# Fitting a minibinder to a cyanobacterial nucleotidyl transferase domain

The starting design is a helical minibinder of 82 residues that rests its second and third helices against its target, a polymerase nucleotidyl transferase domain-containing protein from Cyanophyceae. All the structures and binding effects described here come from computation, not from measurement.

Target sequence: MGCSTAIRTIQDLQERRDELLAIFAKHGAHSVRIFGSVARGEATDKSDIDFLIDYDRNCTSAWFPGGLINDLESFLNSKVDITTVRGLSPLIAENVFQEAIEL

Starting design: SFLLKIFREILEEIFEEYKKLYPPDKEVFEDFFINNFPKRLKKVLKRRGEPVDYKKIEEGLAEFMKGEEGKKLFEEIEKELQ

Computed backbone of the complex, before any changes:
Amino acid sequence: MGCSTAIRTIQDLQERRDELLAIFAKHGAHSVRIFGSVARGEATDKSDIDFLIDYDRNCTSAWFPGGLINDLESFLNSKVDITTVRGLSPLIAENVFQEAIEL
Amino acid sequence: SFLLKIFREILEEIFEEYKKLYPPDKEVFEDFFINNFPKRLKKVLKRRGEPVDYKKIEEGLAEFMKGEEGKKLFEEIEKELQ
Repeated sequence: MGCSTAIRTIQDLQERRDELLAIFAKHGAHSVRIFGSVARGEATDKSDIDFLIDYDRNCTSAWFPGGLINDLESFLNSKVDITTVRGLSPLIAENVFQEAIEL
Repeated sequence: SFLLKIFREILEEIFEEYKKLYPPDKEVFEDFFINNFPKRLKKVLKRRGEPVDYKKIEEGLAEFMKGEEGKKLFEEIEKELQ
């Protein structure tokens, strides 16, 4: 059976945009973009979903972004990685910004 | 516990890498930590055959931050960032 609910495309994410943005906002995150294999159109059912975000330091818990990741993975039923703009390695930042797609 | 030892080791590794890439800046280090710590912890736990339980990790990190070992390590890091 090849039926899979795995997230593989930008459209898969944008169909659930309002729900996703509500999860991000709950955790103090905003300016949400997608990068990595999903943004490049190369994602498989084994791929992580890479989100690039900004966040409000005053609204985060001690384990930020662990709670956000947990909620997103439960909602999307897929592995998720969170990357912040300010913490993005200078070595890869340009490539990430070039491919990033606004949610 | 073994989780607290893992937290200490990962934090030390992240800080050493941060120092190679950035000048001292507490807020930038915090963002660098946020970007790197979950990924490394997941790798370590998977390598050891341990589940990735976010609630347990959150509780353990809070315990580490309140403990003497965690406080001492963060004080040393803050001194180098200021």

Helix 2 makes most of the contacts. At one end, the binder's Glu27, Glu30 and Asp31 face the target's Arg57 and Arg86. In the middle, Ile34 and Pro38 meet a largely nonpolar surface around target Pro65, and farther along, Lys42 pairs with target Asp81. Helix 3 leans on target Trp63, while a binder loop reaches target Pro90.

Each step mutates the best design so far, the incumbent, and is compared with it. Mutations always refer to the binder.

## Along helix 2

Step 1 is D31Q+N35Q. Asp31 forms salt bridges with the target's Arg57 and Arg86 and a hydrogen bond with its Tyr55, while Asn35 hydrogen-bonds to target Thr84 and Gly87. Under this pair, the interface is predicted to become weaker, and the start remains the incumbent. No reliable bound arrangement emerges. Losing a charge and lengthening both side chains may upset a closely spaced polar network, though the two effects cannot be separated.

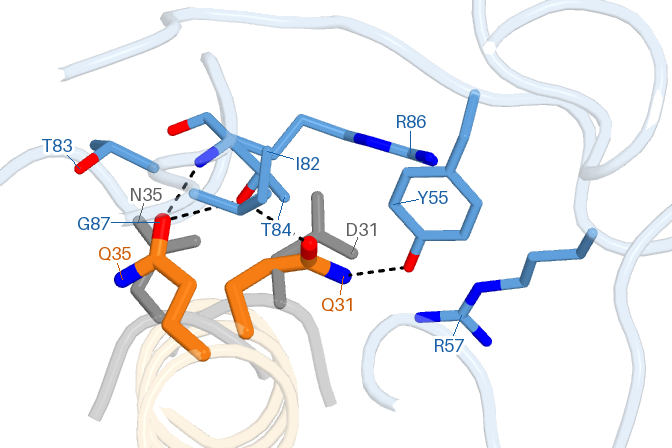
D31Q+N35Q near target Tyr55, Arg57, Thr84, Arg86 and Gly87, with old side chains in gray, new ones in orange and target residues in blue. In every panel, a dashed line is a polar contact in that particular model; the text follows the consensus of the predictions, so the two can differ.

Step 2, I34L, changes a residue nestled against the target's Tyr55, Phe64 and Pro65. After it, the binder is expected to bind as before, so isoleucine stays. Leucine keeps target Tyr55 and Pro65 but trades Phe64 for Trp63, and neighboring contacts shuffle. This surface seems able to accept another hydrocarbon of the same size.

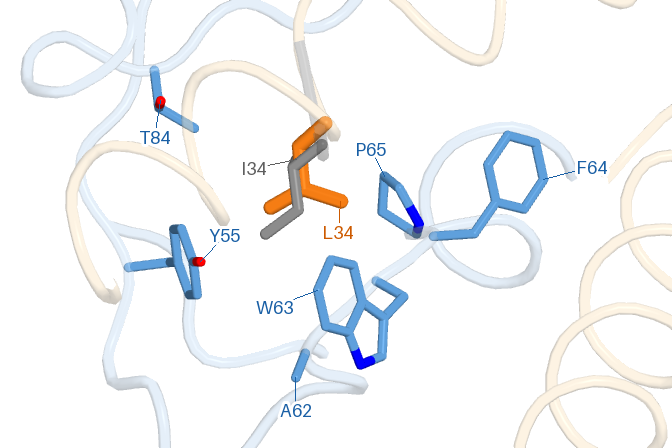
I34L among target Tyr55, Trp63, Phe64 and Pro65.

Step 3 is F32P, at a phenylalanine that only grazes target Gly87. With proline here, the modelled association seems to deteriorate, and the mutation is dropped. The binder's placement becomes uncertain. Proline lacks the backbone NH that a helix needs for hydrogen bonding, so it probably distorts this stretch between the binder's Asp31 and Asn35.

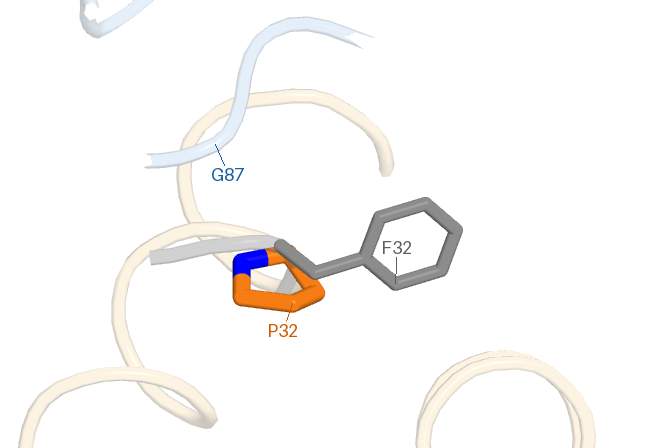
F32P beside target Gly87.

Step 4, I34Q, returns to the isoleucine that lies on target Tyr55, Phe64 and Pro65. Predicted affinity worsens, and Ile34 stays. There is no dependable complex to inspect, but since leucine is tolerated, the likely problem is burying a polar amide against nonpolar rings.

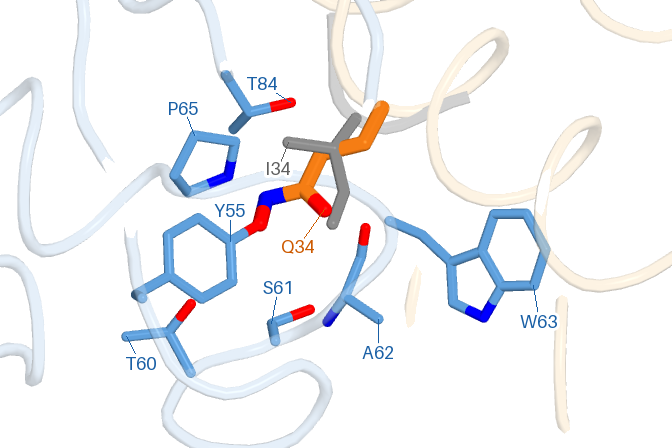
I34Q near target Tyr55, Trp63 and Pro65.

Step 5 is K42N, at the lysine that forms a salt bridge with target Asp81. Under K42N, the interface is expected to weaken, so lysine is retained. The variant settles into no convincing position. Asparagine is short and neutral, and presumably supplies neither the reach nor the charge that suits this acidic spot.

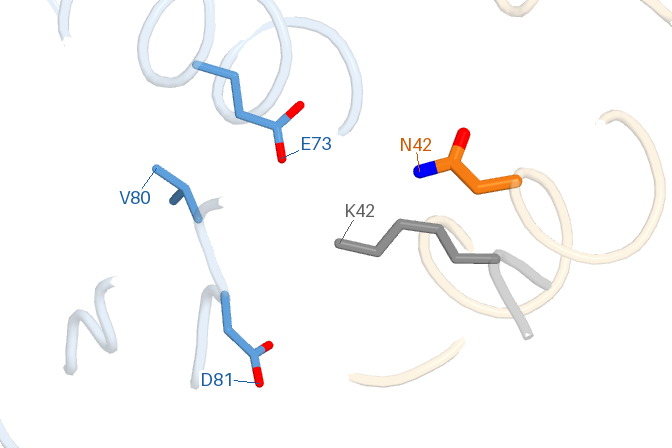
K42N with target Glu73, Val80 and Asp81.

Step 6, P38Y, replaces a proline resting on the target's Trp63, Pro65 and Ile69. After this mutation, the binder is predicted to bind more tightly, and the variant becomes the incumbent. Tyr38 lies across target Pro65, Gly66 and Ile69, while the binder's Phe37 and Ile57 lose touch with target Trp63. Glycine leaves room on a helix surface that a flat ring can plausibly fill. Removing a proline may also steady the binder's own helix.

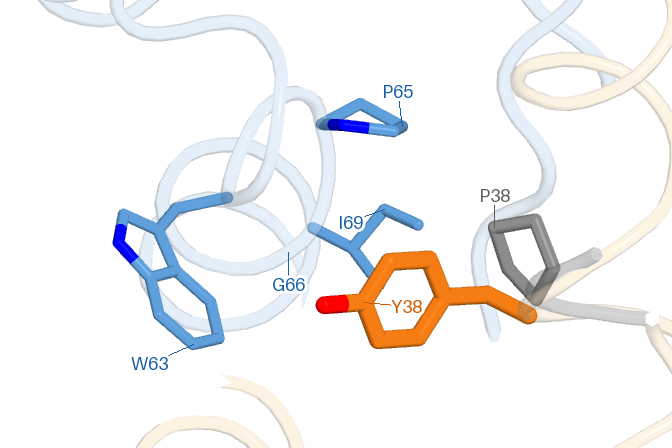
P38Y against target Trp63, Pro65, Gly66 and Ile69.

## Across helices 2 and 3

Step 7 is I34F+M65R. Ile34 sits on target Tyr55, Phe64 and Pro65, and the binder's Met65, in helix 3, touches target Ala62. With both changes, the computed association seems to deteriorate, and neither is kept. Phe34 contacts target Ala62 in place of Tyr55, and the new arginine just brushes target Trp63. The ring may be too bulky for the original niche, or the charge may suit its surroundings poorly.

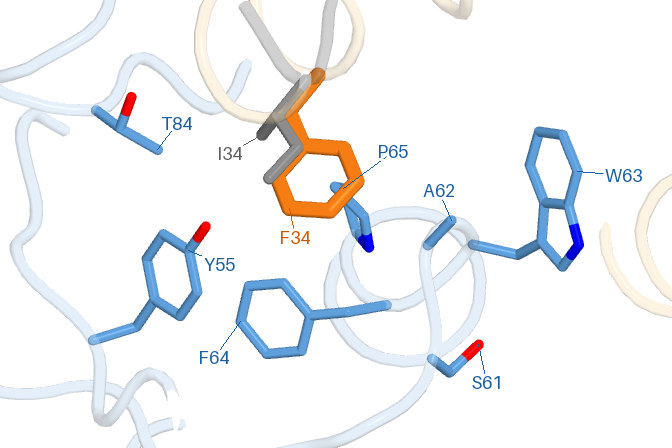
I34F among target Tyr55, Ala62, Phe64 and Pro65.

Step 8, K39R, alters a lysine lying against target Asp81. Predicted affinity is maintained, and the incumbent keeps Lys39. Arginine makes a salt bridge with that aspartate, and a like-charge approach between binder Lys46 and target Lys79 disappears. Both look helpful, so the contacts alone do not explain the tie.

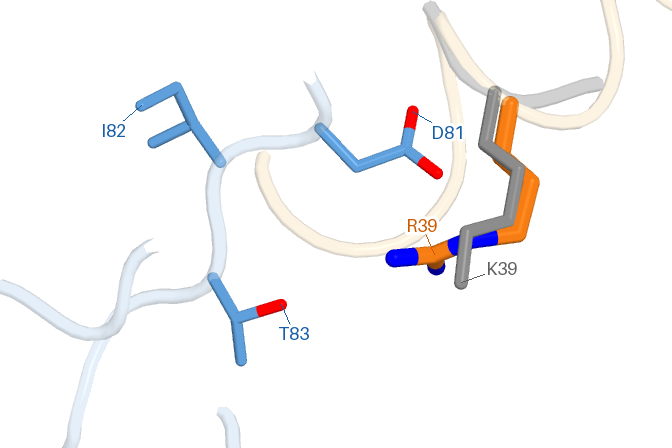
K39R beside target Asp81, Ile82 and Thr83.

Step 9 is V28D, at a valine leaning on target Arg86. Under V28D, the interface is predicted to become weaker, and valine stays. Despite the nearby positive charge, Asp28 finds no lasting partner. It may give up useful nonpolar contact while crowding the binder's already acidic Glu27 and Asp31.

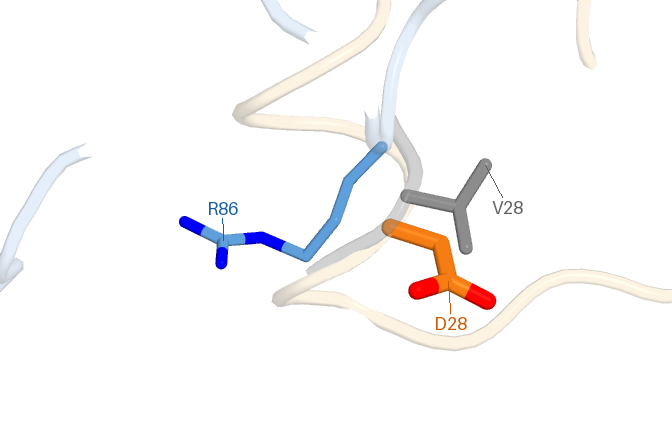
V28D next to target Arg86.

Step 10, Y54D+M65I, lies wholly in helix 3. In the incumbent, Tyr54 contacts target Ile69 and Asn70 and hydrogen-bonds to target Glu73, while Met65 touches target Ala62. After the pair, the binder is expected to bind more loosely, so both are discarded. Asp54 holds only target Asn70, now with a hydrogen bond, Ile65 scarcely reaches target Ala62, and contacts shift along helix 2. Putting a short acid near a target glutamate is a plausible cost, although M65I may contribute.

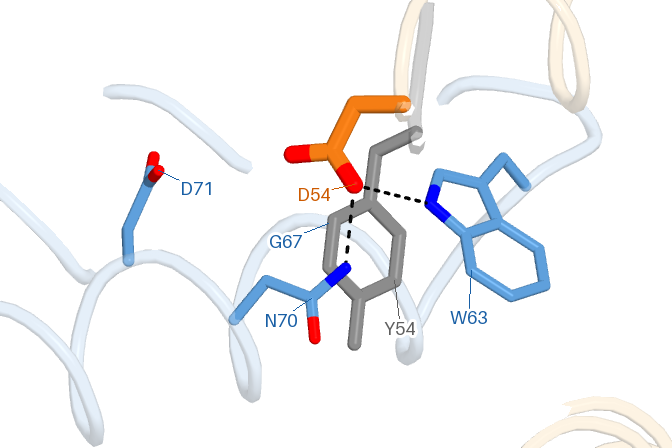
Y54D near target Trp63, Gly67, Asn70 and Asp71, with the old binder superimposed on the new pose.

Step 11, E30D, shortens an acid paired with target Arg57. With aspartate, the modelled association seems to hold, and Glu30 stays. The salt bridge survives, although binder Glu27 loses its backbone hydrogen bond to that arginine and binder Met65 leaves target Ala62. Charge appears to matter more than length here.

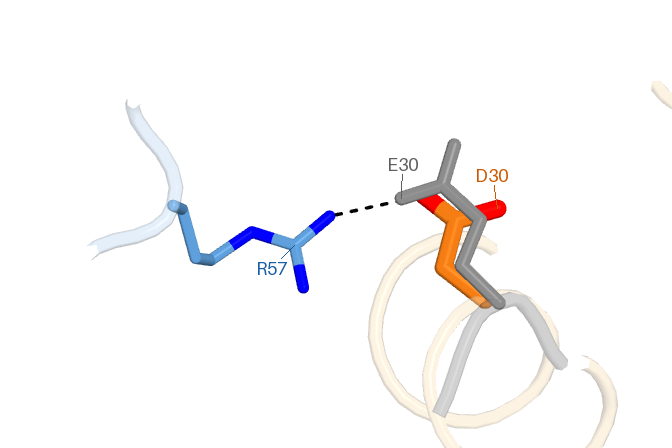
E30D facing target Arg57.

Step 12 is E27Q+K39N. Glu27 meets target Arg57, partly through a backbone hydrogen bond, and forms a salt bridge with target Arg86. Lys39 lies against target Asp81. Computed affinity worsens, leaving the incumbent unchanged. The variant cannot be placed with any assurance. Each mutation removes a charge that complements the nearby target surface, so either or both could be responsible.

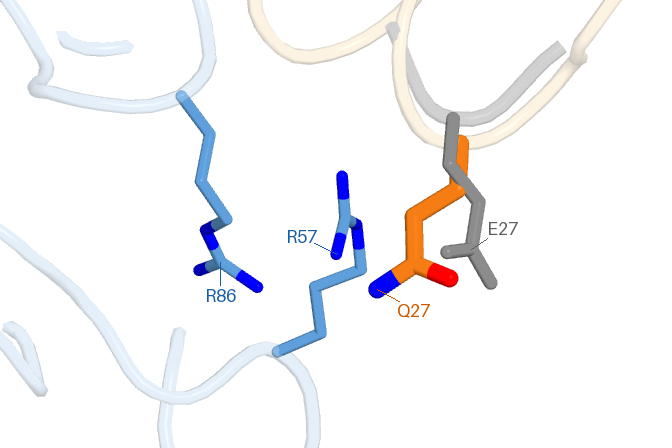
E27Q with target Arg57 and Arg86.

Step 13 is F33L+E58R. Phe33 has no consistent contact with the target, and Glu58 rests on target Trp63. Under these mutations, the interface is predicted to become much stronger, and both enter the incumbent. Leu33 also stays off the target, and Arg58 still lies on target Trp63. That tryptophan now makes a backbone hydrogen bond with binder Tyr38 and touches binder Tyr54. Arginine may form a favorable cation–π interaction with its ring, or leucine may help the helices settle. The gain belongs to the pair.

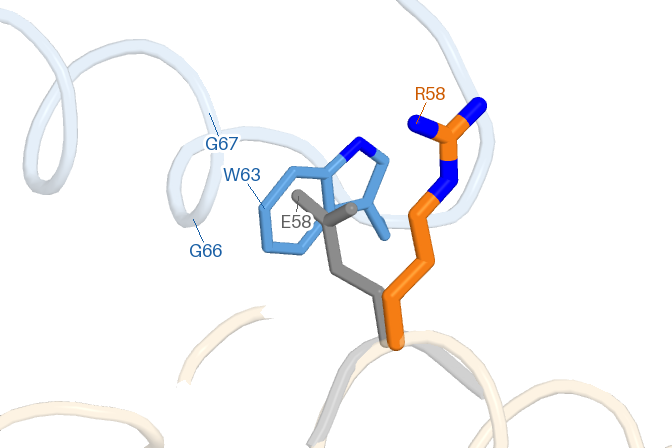
E58R near target Trp63, Gly66 and Gly67.

## The middle of helix 2 and the preceding loop

Step 14 is F32T+Y38G. Phe32 skims target Gly87, while Tyr38 covers the target's Trp63, Pro65, Gly66 and Ile69 and hydrogen-bonds to the Trp63 backbone. After this change, the binder is predicted to bind far more loosely, and the incumbent stands. No trustworthy complex results. Glycine removes the whole side chain and tends to loosen helices, a likely liability, though threonine is also a poor helix former.

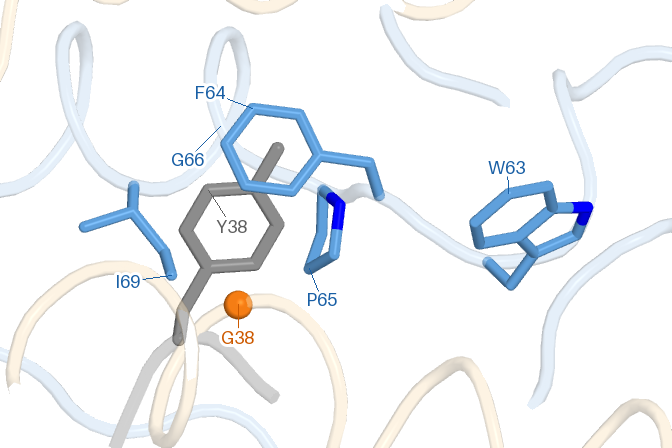
Y38G opposite target Trp63, Pro65, Gly66 and Ile69.

Step 15, N35Q+Y38L, replaces the same tyrosine along with Asn35, which touches target Thr83 and hydrogen-bonds to target Thr84 and Gly87. With this pair, the predicted association seems to deteriorate sharply, and neither is carried forward. Gln35 keeps the bonds to the target backbone but loses the one to the Thr84 side chain. Leu38 makes only glancing contact, and binder Lys42 loses a hydrogen bond to the backbone of target Val80. Both mutations plausibly loosen the fit.

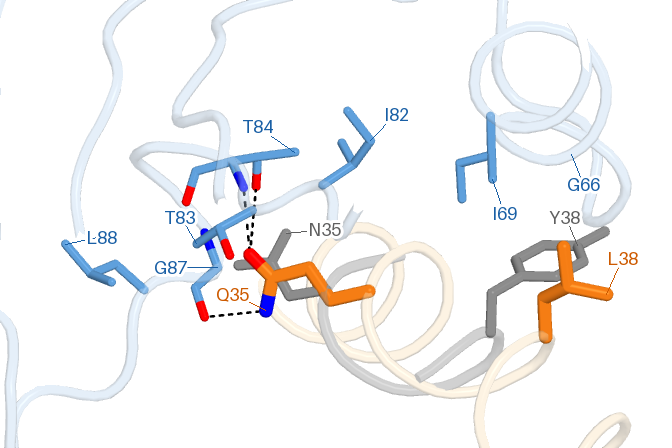
N35Q+Y38L with target Gly66, Ile69, Thr83, Thr84 and Gly87.

Step 16, Y22F, removes the hydroxyl from a loop tyrosine resting on target Pro90. Predicted affinity improves greatly, making this the incumbent. Phe22 keeps that contact, and the binder's Glu27, Asp31 and Phe32 now nestle against target Arg86, Thr84 and Gly87, respectively. The tyrosine's hydrogen bond to the backbone of target Leu88, present at the start, is already absent before this step. Shedding a hydroxyl with no partner on the target may let the binder sit closer.

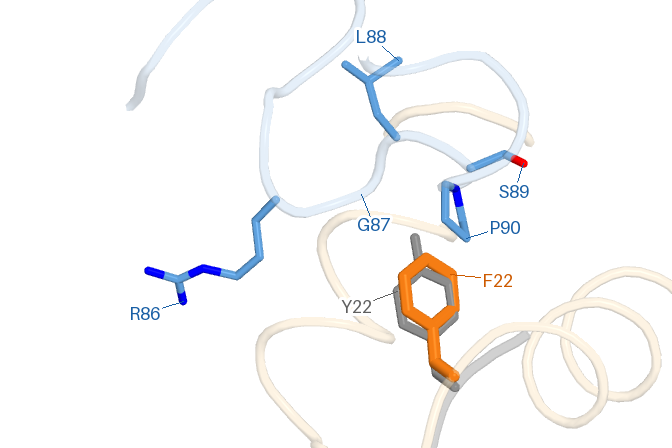
Y22F beside the target loop from Arg86 to Pro90.

Step 17 is F22Y+E30Y, changing the ring on target Pro90 and the acid paired with target Arg57. Under the pair, the interface is expected to become much weaker, so Phe22 and Glu30 remain. Neither tyrosine keeps a stable contact. Binder Leu21 leaves target Leu91, and target Arg86 switches its salt bridge from binder Glu27 to Asp31. The previous step suggests that restoring the hydroxyl is costly, and losing the Glu30 salt bridge may add to that.

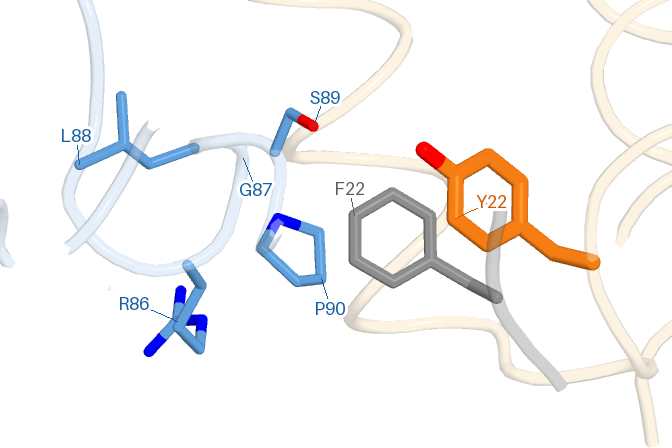
F22Y near target Gly87, Leu88, Ser89 and Pro90.

Step 18 is Y38L alone. Here Tyr38 hydrogen-bonds to the backbone of target Trp63 and lies over target Pro65, Gly66 and Ile69. After the mutation, the binder is predicted to bind more loosely, and tyrosine stays. Of those partners, leucine reaches only Pro65, and the contacts gained with Y22F disappear, though the binder makes others with target Thr84 and Arg86. Hydrophobicity alone apparently cannot replace tyrosine's broad ring and hydrogen bond.

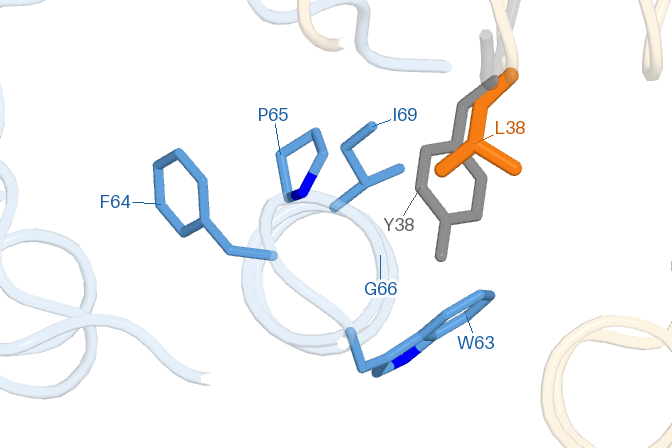
Y38L against target Trp63, Pro65, Gly66 and Ile69.

## The whole interface

The best design overall is the incumbent from step 16. It carries Y22F+F33L+P38Y+E58R and is predicted to bind far better than the start, with a confidently modelled interface.

Final design: SFLLKIFREILEEIFEEYKKLFPPDKEVFEDFLINNFYKRLKKVLKRRGEPVDYKKIREGLAEFMKGEEGKKLFEEIEKELQ

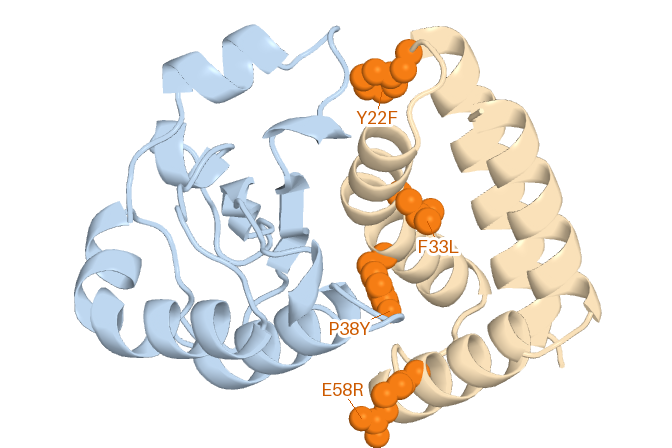
The whole final complex, with the target in pale blue, the binder in pale orange and the side chains that differ from the start as orange spheres.

At the center of the interface, the predictions favor a tyrosine at binder position 38, spanning target Pro65, Gly66 and Ile69. Beside it, position 34 suits a medium aliphatic side chain, either isoleucine or leucine. In the loop, phenylalanine is preferred to tyrosine at position 22, against target Pro90. Arg58 on target Trp63 is favored together with Leu33, and the best design keeps Tyr54 against the target helix bearing Ile69 and Glu73.

Around that center, the predictions favor matching charges: an acid of either length at binder position 30 for target Arg57, Lys42 for target Asp81 and Glu73, and lysine or arginine at position 39. The binder's Glu27, Asp31 and Asn35 also look worth keeping for their salt bridges and hydrogen bonds, though that evidence comes only from paired mutations.

The changes to avoid in the binder, by these predictions, are a proline at 32, a polar side chain at 34, a smaller residue at 38 and a short neutral one at 42. They also argue against aspartate at 28, where valine does better even with a target arginine next door.